# Substitutions in a minibinder against a LytB N-terminal domain-containing protein

The target was an Actinomycetes sporulation stage II protein D amidase enhancer LytB N-terminal domain-containing protein, or possibly one domain of it: MSKRTLSLISRLTAVILGGTVLAATQAPASAAERNGKCDSGEFCYYFNSGNKGSVSDLGGSVADYGAKQPGCYEFKGQGSGKGKCVKNAAASVWNRTGQTVRVYYNSDYSGAHQDFKKGGKGDLNPRLKNQNASHKPLSSGPTECRTDGTNTKPPTTILVYRTSQGRVERVKFKYYVKNVLPNEWGPRWPKASLRAGAMAVKSYGWYWALHSTRRTPWGDCFDVHDDTSSQVYRPGSATAAASAAVDATWKTRMTRSGKILQAQYCKDTTACPAWQDGNWMSQHGSRDKADAGWSHSRILKHYYRNIVLRD

The starting design was a 73-residue helical minibinder: MEMTEEDKRFLDQFGGFNYIQGNRKNLEDPEFVESLRRILREYRQTEKYEPLVALLKKYLSEEDYRRLMEGVE

Here is the predicted structure of the unmutated complex.
């Protein structure tokens, strides 16, 4: 239909000519890439109270800052304390991460501690001032995102990471499928192609609702991204044709050996040669088969090896 | 070199990286590569970053790794 819709469907090609990434040469890899500014997403120590003096910008967890130069984590920013090791030398903090971060008296996350909520800025308390020896974000729970879905019952919701807003949204699952399909399949494509697409989009999202162990850097659970790293979700993008295809196929599940298939798809043959291994459906191929009079069930069984379509 | 199940489970935590093996043409899509770079930048300050980068070095060609990491640091 529109150029806007078409560009989303044609996602899966990329080449970028190379730059160079130099490996850290002397320290564990985590020690090399600090720029002395407290950037978004970082946890930062300041040498003086009131977020004054030199800053050391750090990552999520550090169990041991090191006691001696040149192998220690150092204050890198301009000001008092520049070049000193951060261990037992910080007076204040700015937590620009998305998680509560706990600062510890001892290395290896032990001893007295103080918590800094996401976005939190302020002084270390008297017990921890100049006594900071480790820090880590507080993780929220188990290794899997919870769902009420099963291999026979679709989940009621899916957790979608909204990349432009940097947050997780809980979305009703059927609404999610309706607002992915028109961004991955052409809205004017034949009914059988849209129905095959509806089944693939549903099966992909359902699989990750069941199996995701993903957490944002600040510990929030999510199932899928809203972009090409998963499948493109745009709230409010549902069309009548896409919605009808989702409704017509909603009672059906696509399984292999009794489990919801991680259905994958790609634009066409040139975009994904490996799609021929029975786990991939060609988006344009589904249109061509529908134009040739194939049902959506036949289309799905052509591309996905050893599947069962069951109500 | 075929990816181990342990490495697959680790990469699954991030989304998107399960597509880097067996379908090399995905790395020619600038939107997909930028999506992977966004994920890398988001986790850069976490303890998971260095293991993630190590697996990318292990499973990507030197050229593909270099291209992917452009602008991440």
């Amino acid at each position: 239909m529109s150029k806007r819709t078409l560009s989303l469907i044609s996602r899966l090609t990329a080449v970028i000519l190379g730059g160079t990434v130099l490996a850290a040469t002397q320290a564990p890899a985590s020690a090399a890439e600090r720029n002395g500014k407290c950037d978004s997403g970082e946890f930062c120590y300041y040498f003086n109270s009131g977020n004054k003096g030199s800053v050391s910008d750090l990552g999520g967890s550090v169990a041991d800052y090191g006691a001696k130069q040149p192998g220690c984590y150092e204050f890198k920013g301009q000001g008092s304390g520049k070049g000193k090791c951060v261990k037992n030398a910080a007076a204040s903090v700015w937590n620009r991460t998305g998680q509560t971060v706990r600062v510890y008296y001892n290395s290896d996350y032990s001893g007295a501690h103080q918590d800094f909520k996401k976005g939190g800025k302020g002084d270390l308390n008297p017990r921890l001032k100049n006594q900071n020896a480790s820090h880590k974000p507080l993780s929220s729970g188990p290794t899997e995102c919870r769902t009420d879905g099963t291999n026979t019952k679709p989940p009621t919701t899916i957790l979608v990471y909204r990349t432009s807003q940097g947050r997780v949204e809980r979305v009703k699952f059927k609404y999610y499928v309706k607002n992915v399909l028109p961004n991955e399949w052409g809205p004017r494509w034949p009914k059988a192609s849209l129905r095959a697409g509806a089944m693939a989009v549903k099966s992909y999202g359902w699989y990750w609702a069941l199996h995701s162990t993903r957490r944002t850097p600040w510990g929030d659970c999510f199932d899928v991204h809203d972009d090409t790293s998963s499948q493109v979700y745009r709230p409010g993008s549902a069309t009548a044709a896409a919605s009808a295809a989702v409704d017509a196929t909603w009672k059906t599940r696509m399984t292999r050996s009794g489990k919801i298939l991680q259905a994958q798809y790609c634009k066409d043959t040139t975009a994904c040669p490996a799609w021929q291994d029975g786990n991939w459906m060609s988006q344009h191929g589904s249109r061509d088969k529908a134009d040739a009079g194939w049902s959506h069930s036949r289309i799905l069984k052509h591309y996905y090896r050893n599947i069962v379509l069951r109500d | 070199m075929e990816m181990t199940e342990e490495d697959k489970r680790f990469l699954d935590q991030f989304g998107g990286f399960n597509y880097i093996q067996g379908n090399r043409k995905n790395l020619e899509d600038p939107e997909f590569v930028e999506s992977l770079r966004r994920i890398l930048r988001e986790y850069r300050q976490t303890e998971k970053y260095e293991p993630l980068v190590a697996l990318l070095k292990k499973y990507l060609s030197e050229e593909d790794y270099r291209r992917l990491m452009e602008g991440v640091e």

The site combined loops with exposed aromatic side chains. Binder D12 and G16 met the target backbone at R214 and S229, while binder Y19 touched target Y204 and W280. The binder's fourth helix ran past target T228, D227 and H225 toward Y161 and P217.

All structures and binding outcomes described here came from a structure prediction model, not from experiment. Each design added one substitution to the parent, meaning the best design up to that point.

## The loop facing target H225 and S229

G15A was predicted to strengthen binding and was carried forward. The glycine had only grazed target R214, H225 and S229, whereas alanine packed against H225 and S229 in a shifted pose. Its methyl group probably filled a small gap, and may also have made the binder loop less flexible.

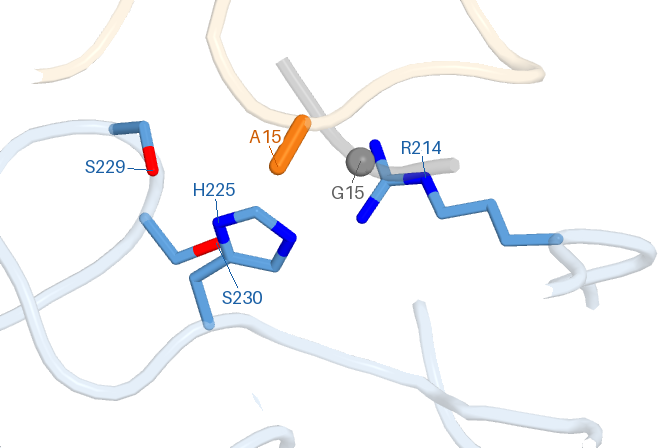
G15A, with the old side chain in gray, the new one in orange, and target R214, H225, S229 and S230 in blue. Throughout, dashed lines are the polar contacts of just the one model drawn; the description keeps to bonds found in a majority of the models.

## The margins of the interface

R41M, in the fourth helix, came out behind the parent in the prediction and was dropped. Neither arginine nor methionine made a stable contact with the target, so although the pose shifted, the contacts did not explain the loss.

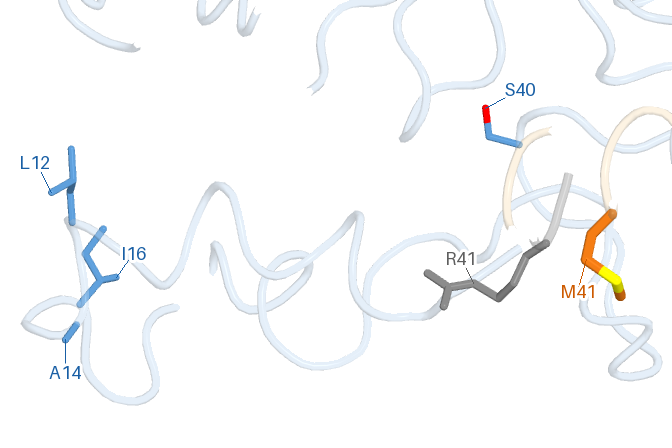
R41M, shown with target L12, A14, I16 and S40.

By the model, E47K made the design far less likely to bind. The glutamate, in the loop after the fourth helix, had no consistent partner on the target, yet the lysine variant could not be placed reliably. Reversing the charge may have disturbed the binder itself or its longer-range electrostatics.

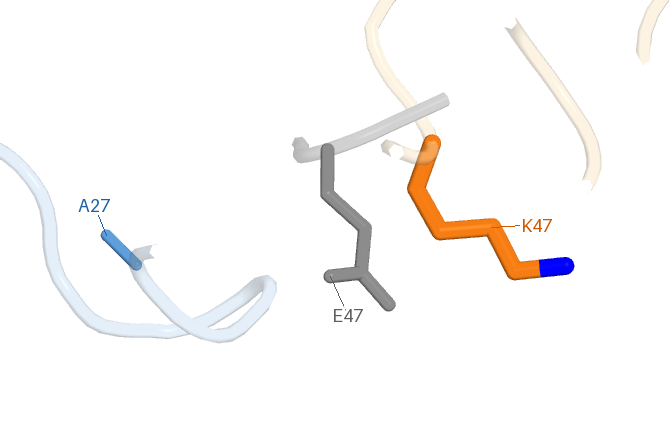
E47K laid onto the parent's pose, with target A27.

The V72F design was predicted to bind more weakly. This position near the binder's C-terminus had no lasting target contact with either side chain. The binder moved, but no direct interaction accounted for the result.

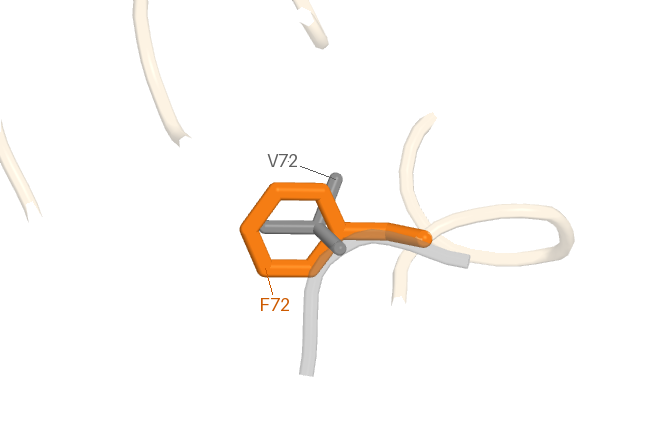
V72F, with the parent laid onto the new pose and no target residue near enough to draw.

D29R left predicted binding about the same and was not kept. Neither residue at this loop position engaged the target consistently, which may explain why the charge reversal was tolerated despite a shift in pose.

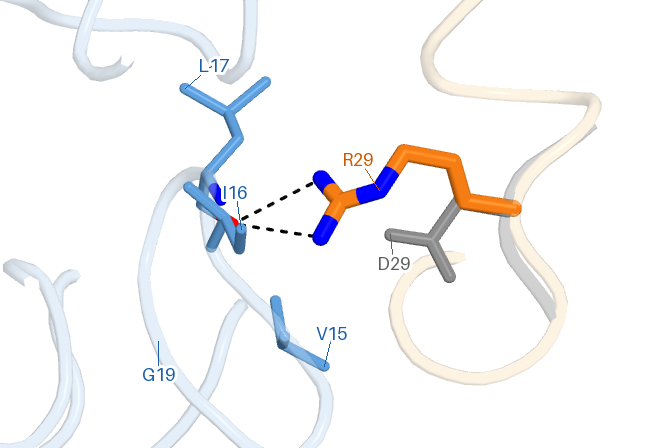
D29R, with the parent laid onto the new pose, beside target V15, I16, L17 and G19.

## The backbone contact at target S229 and the binder's fourth helix

G16S was predicted to weaken binding greatly. The glycine had formed a backbone-to-backbone hydrogen bond with target S229; serine scarcely reached that residue, and the binder adopted a different pose. Glycine allows close approach and backbone angles that other residues disfavor, and this contact may have needed either property.

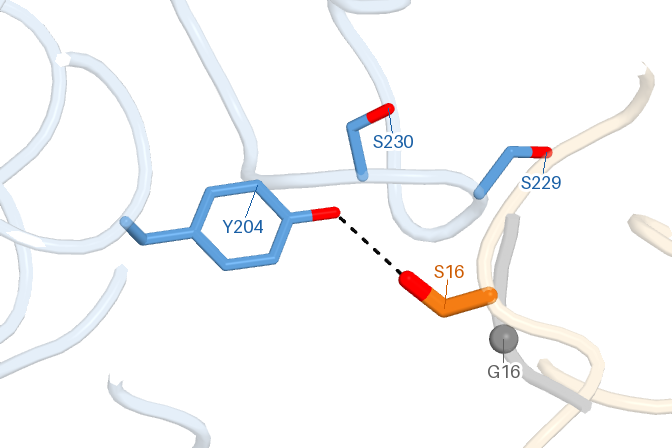
G16S, shown with target Y204, S229 and S230.

R38Y fell far behind in the prediction. The arginine's salt bridge to target D227 gave way to a tyrosine that lay against target T163 and hydrogen-bonded to its backbone. As the pose shifted, binder E42 lost its packing on target Y161 and gained a hydrogen bond to target Y109, while binder R44 formed salt bridges with target D64 and D108. These new contacts apparently did not make up for those lost.

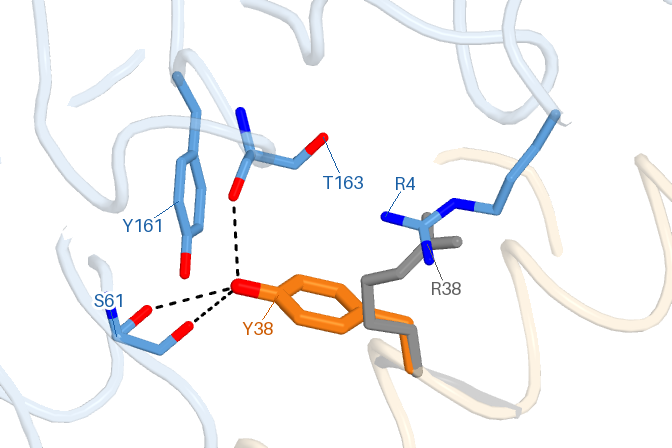
R38Y, with the parent laid onto the new pose, beside target R4, S61, Y161 and T163.

Q45E came out roughly level in the prediction, so the parent stood. The glutamine, just beyond the fourth helix, had only brushed target D39, and glutamate found no regular partner. There was probably little to lose here.

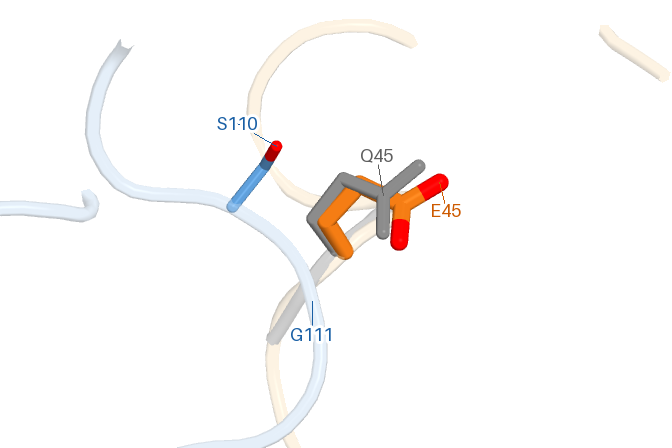
Q45E, with the parent laid onto the new pose, beside target S110 and G111.

With Y43E, the design was predicted to bind much more weakly. The tyrosine had hydrogen-bonded to the backbone of target R215 and rested against T216 and P217; with glutamate, the model found no dependable arrangement of the complex. Aromatic rings pack well on proline, and a shorter, charged side chain probably could replace neither that surface nor the hydrogen bond.

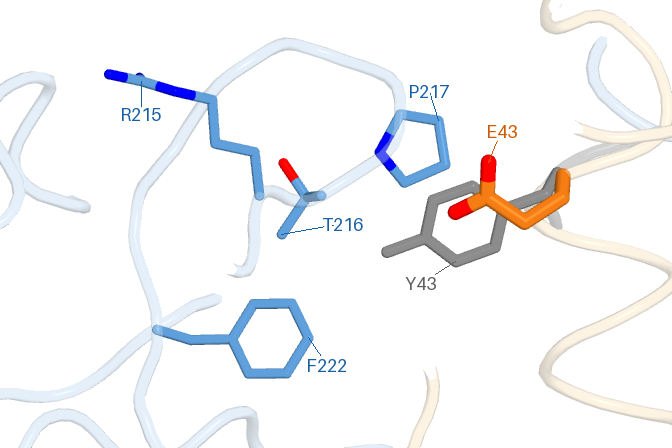
Y43E laid onto the parent's pose, with target R215, T216, P217 and F222.

R38A was far less likely to bind, by the model. Alanine kept no hold on the target, and both the salt bridge to target D227 and binder S35's hydrogen bond to it disappeared. Since a large aromatic and a small residue both fared badly here, arginine's charge and reach seemed to be what mattered in this parent.

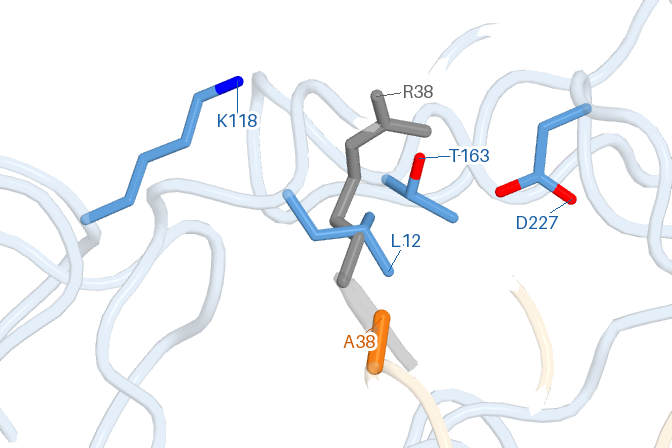
R38A, shown with target L12, K118, T163 and D227.

## The second and third helices near target W280 and A271

Y19R was predicted to bind more tightly, making G15A + Y19R the parent. In the previous parent, this second-helix tyrosine had packed against target Q264 and W280. Arginine instead hydrogen-bonded to the backbone of target T228 and S230, plausibly because its long side chain could deliver several donors to the loop's carbonyls. The accompanying shift added a backbone hydrogen bond from binder F14 to target R214, a hydrogen bond from binder N18 to target Q262, and packing of binder S35 on target S229.

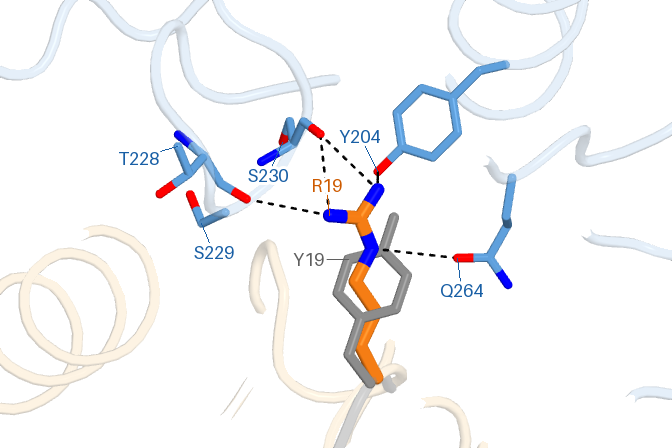
Y19R, with the previous parent laid onto the new pose, beside target Y204, T228, S229, S230 and Q264.

K25F sharply weakened predicted binding. The lysine, in the third helix, had leaned on target A271, but phenylalanine made no persistent contact. The binder shifted and lost the new hydrogen bonds from its F14, N18 and R19 to target R214, Q262 and T228, respectively. Binder F14, Q21 and R38 gained contacts with target H225, P273 and S229, in that order, but the rearrangement seemed to cost more than it returned.

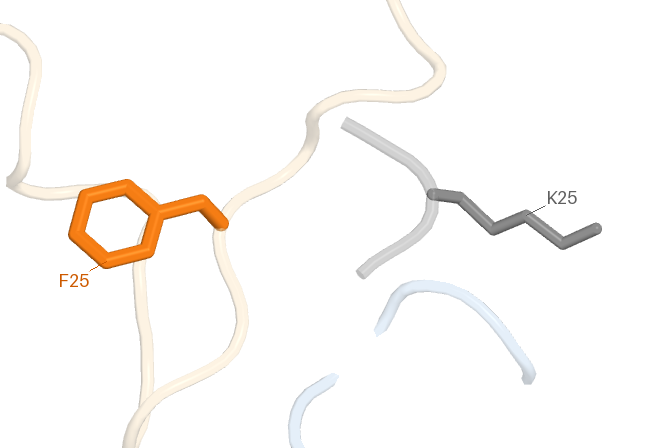
K25F, with the parent laid onto the new pose and no target residue near enough to draw.

## The edge at target Y161

E42R came out far behind in the prediction. The glutamate had both packed against target Y161 and hydrogen-bonded to it, and the arginine variant could not be positioned with confidence. A carboxylate readily accepts a hydrogen bond from a tyrosine hydroxyl, a role that the longer, positive arginine was unlikely to fill.

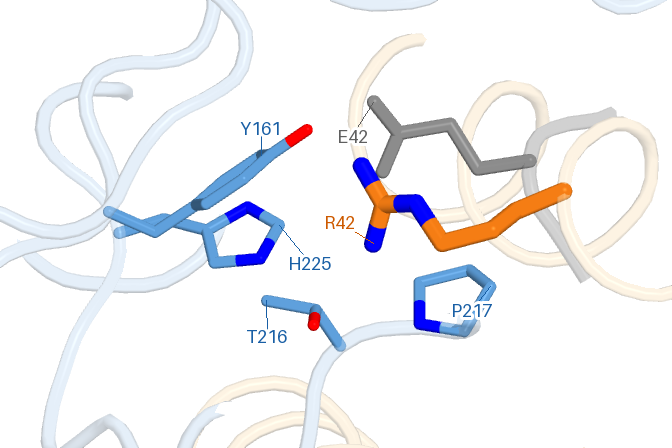
E42R laid onto the parent's pose, with target Y161, T216, P217 and H225.

## The surface around target P273 and W280

N23D was predicted to weaken binding and was set aside. Aspartate preserved this loop residue's packing on target P273 and W280 but lost its hydrogen bond to the backbone of target A271. The two side chains are similar in shape, so the likely cause was the loss of asparagine's amide donor, the added charge, or both.

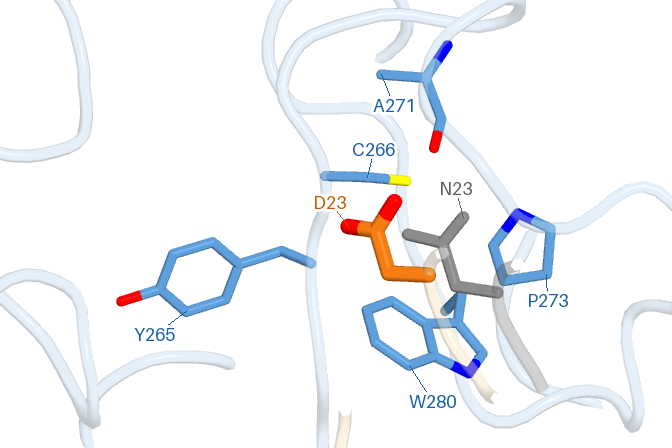
N23D, shown with target Y265, C266, A271, P273 and W280.

N26L came out ahead in the prediction and was retained. Where asparagine in the third helix had only skimmed target W280, leucine packed against it, a nonpolar side chain probably suiting the indole ring better. Binder R19 also gained packing on target W280, as did binder N18 on target W208, while binder S35 lost its hydrogen bond to target T228.

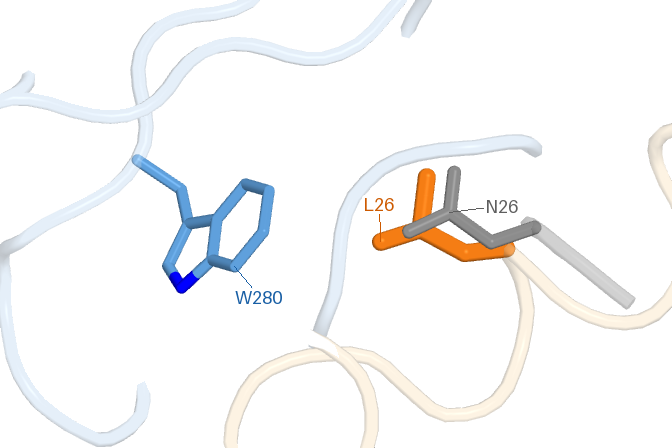
N26L, shown with target W280.

## The interface as a whole

The best design, G15A + Y19R + N26L, had a confidently modelled interface and was predicted to bind far more tightly than the start: MEMTEEDKRFLDQFAGFNRIQGNRKLLEDPEFVESLRRILREYRQTEKYEPLVALLKKYLSEEDYRRLMEGVE

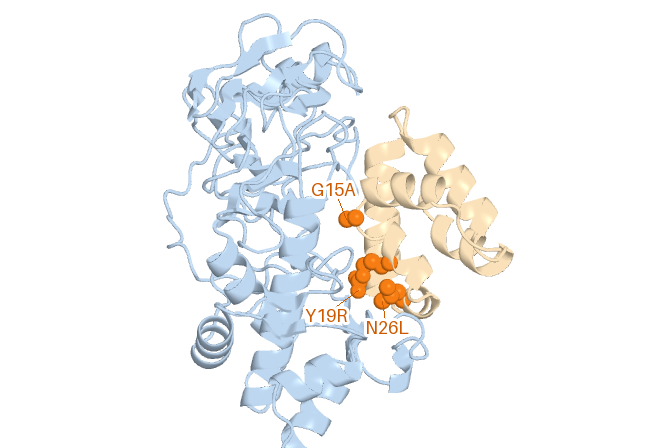
The final complex, with the target in pale blue, the binder in pale orange and the side chains of G15A + Y19R + N26L as orange spheres.

The predictions favored small binder residues against target H225 and S229: alanine at 15 for packing and glycine at 16 for the backbone hydrogen bond. They favored arginine at 19 to reach the backbone of target T228 and S230, a neutral amide at 23 for target A271, and leucine at 26 against target W280. On the fourth helix, they favored glutamate at 42 for target Y161 and tyrosine at 43 for the target's R215 to P217 loop. Arginine was also preferred at 38, although its salt bridge to target D227 was not among the final design's stable contacts.

The predictions argued against serine at binder position 16, aspartate at 23, phenylalanine in place of K25, tyrosine or alanine at 38, charge reversal at 42 and an acid at 43. They also favored keeping binder R41, E47 and V72, so a lack of direct contact did not make a position safe to change.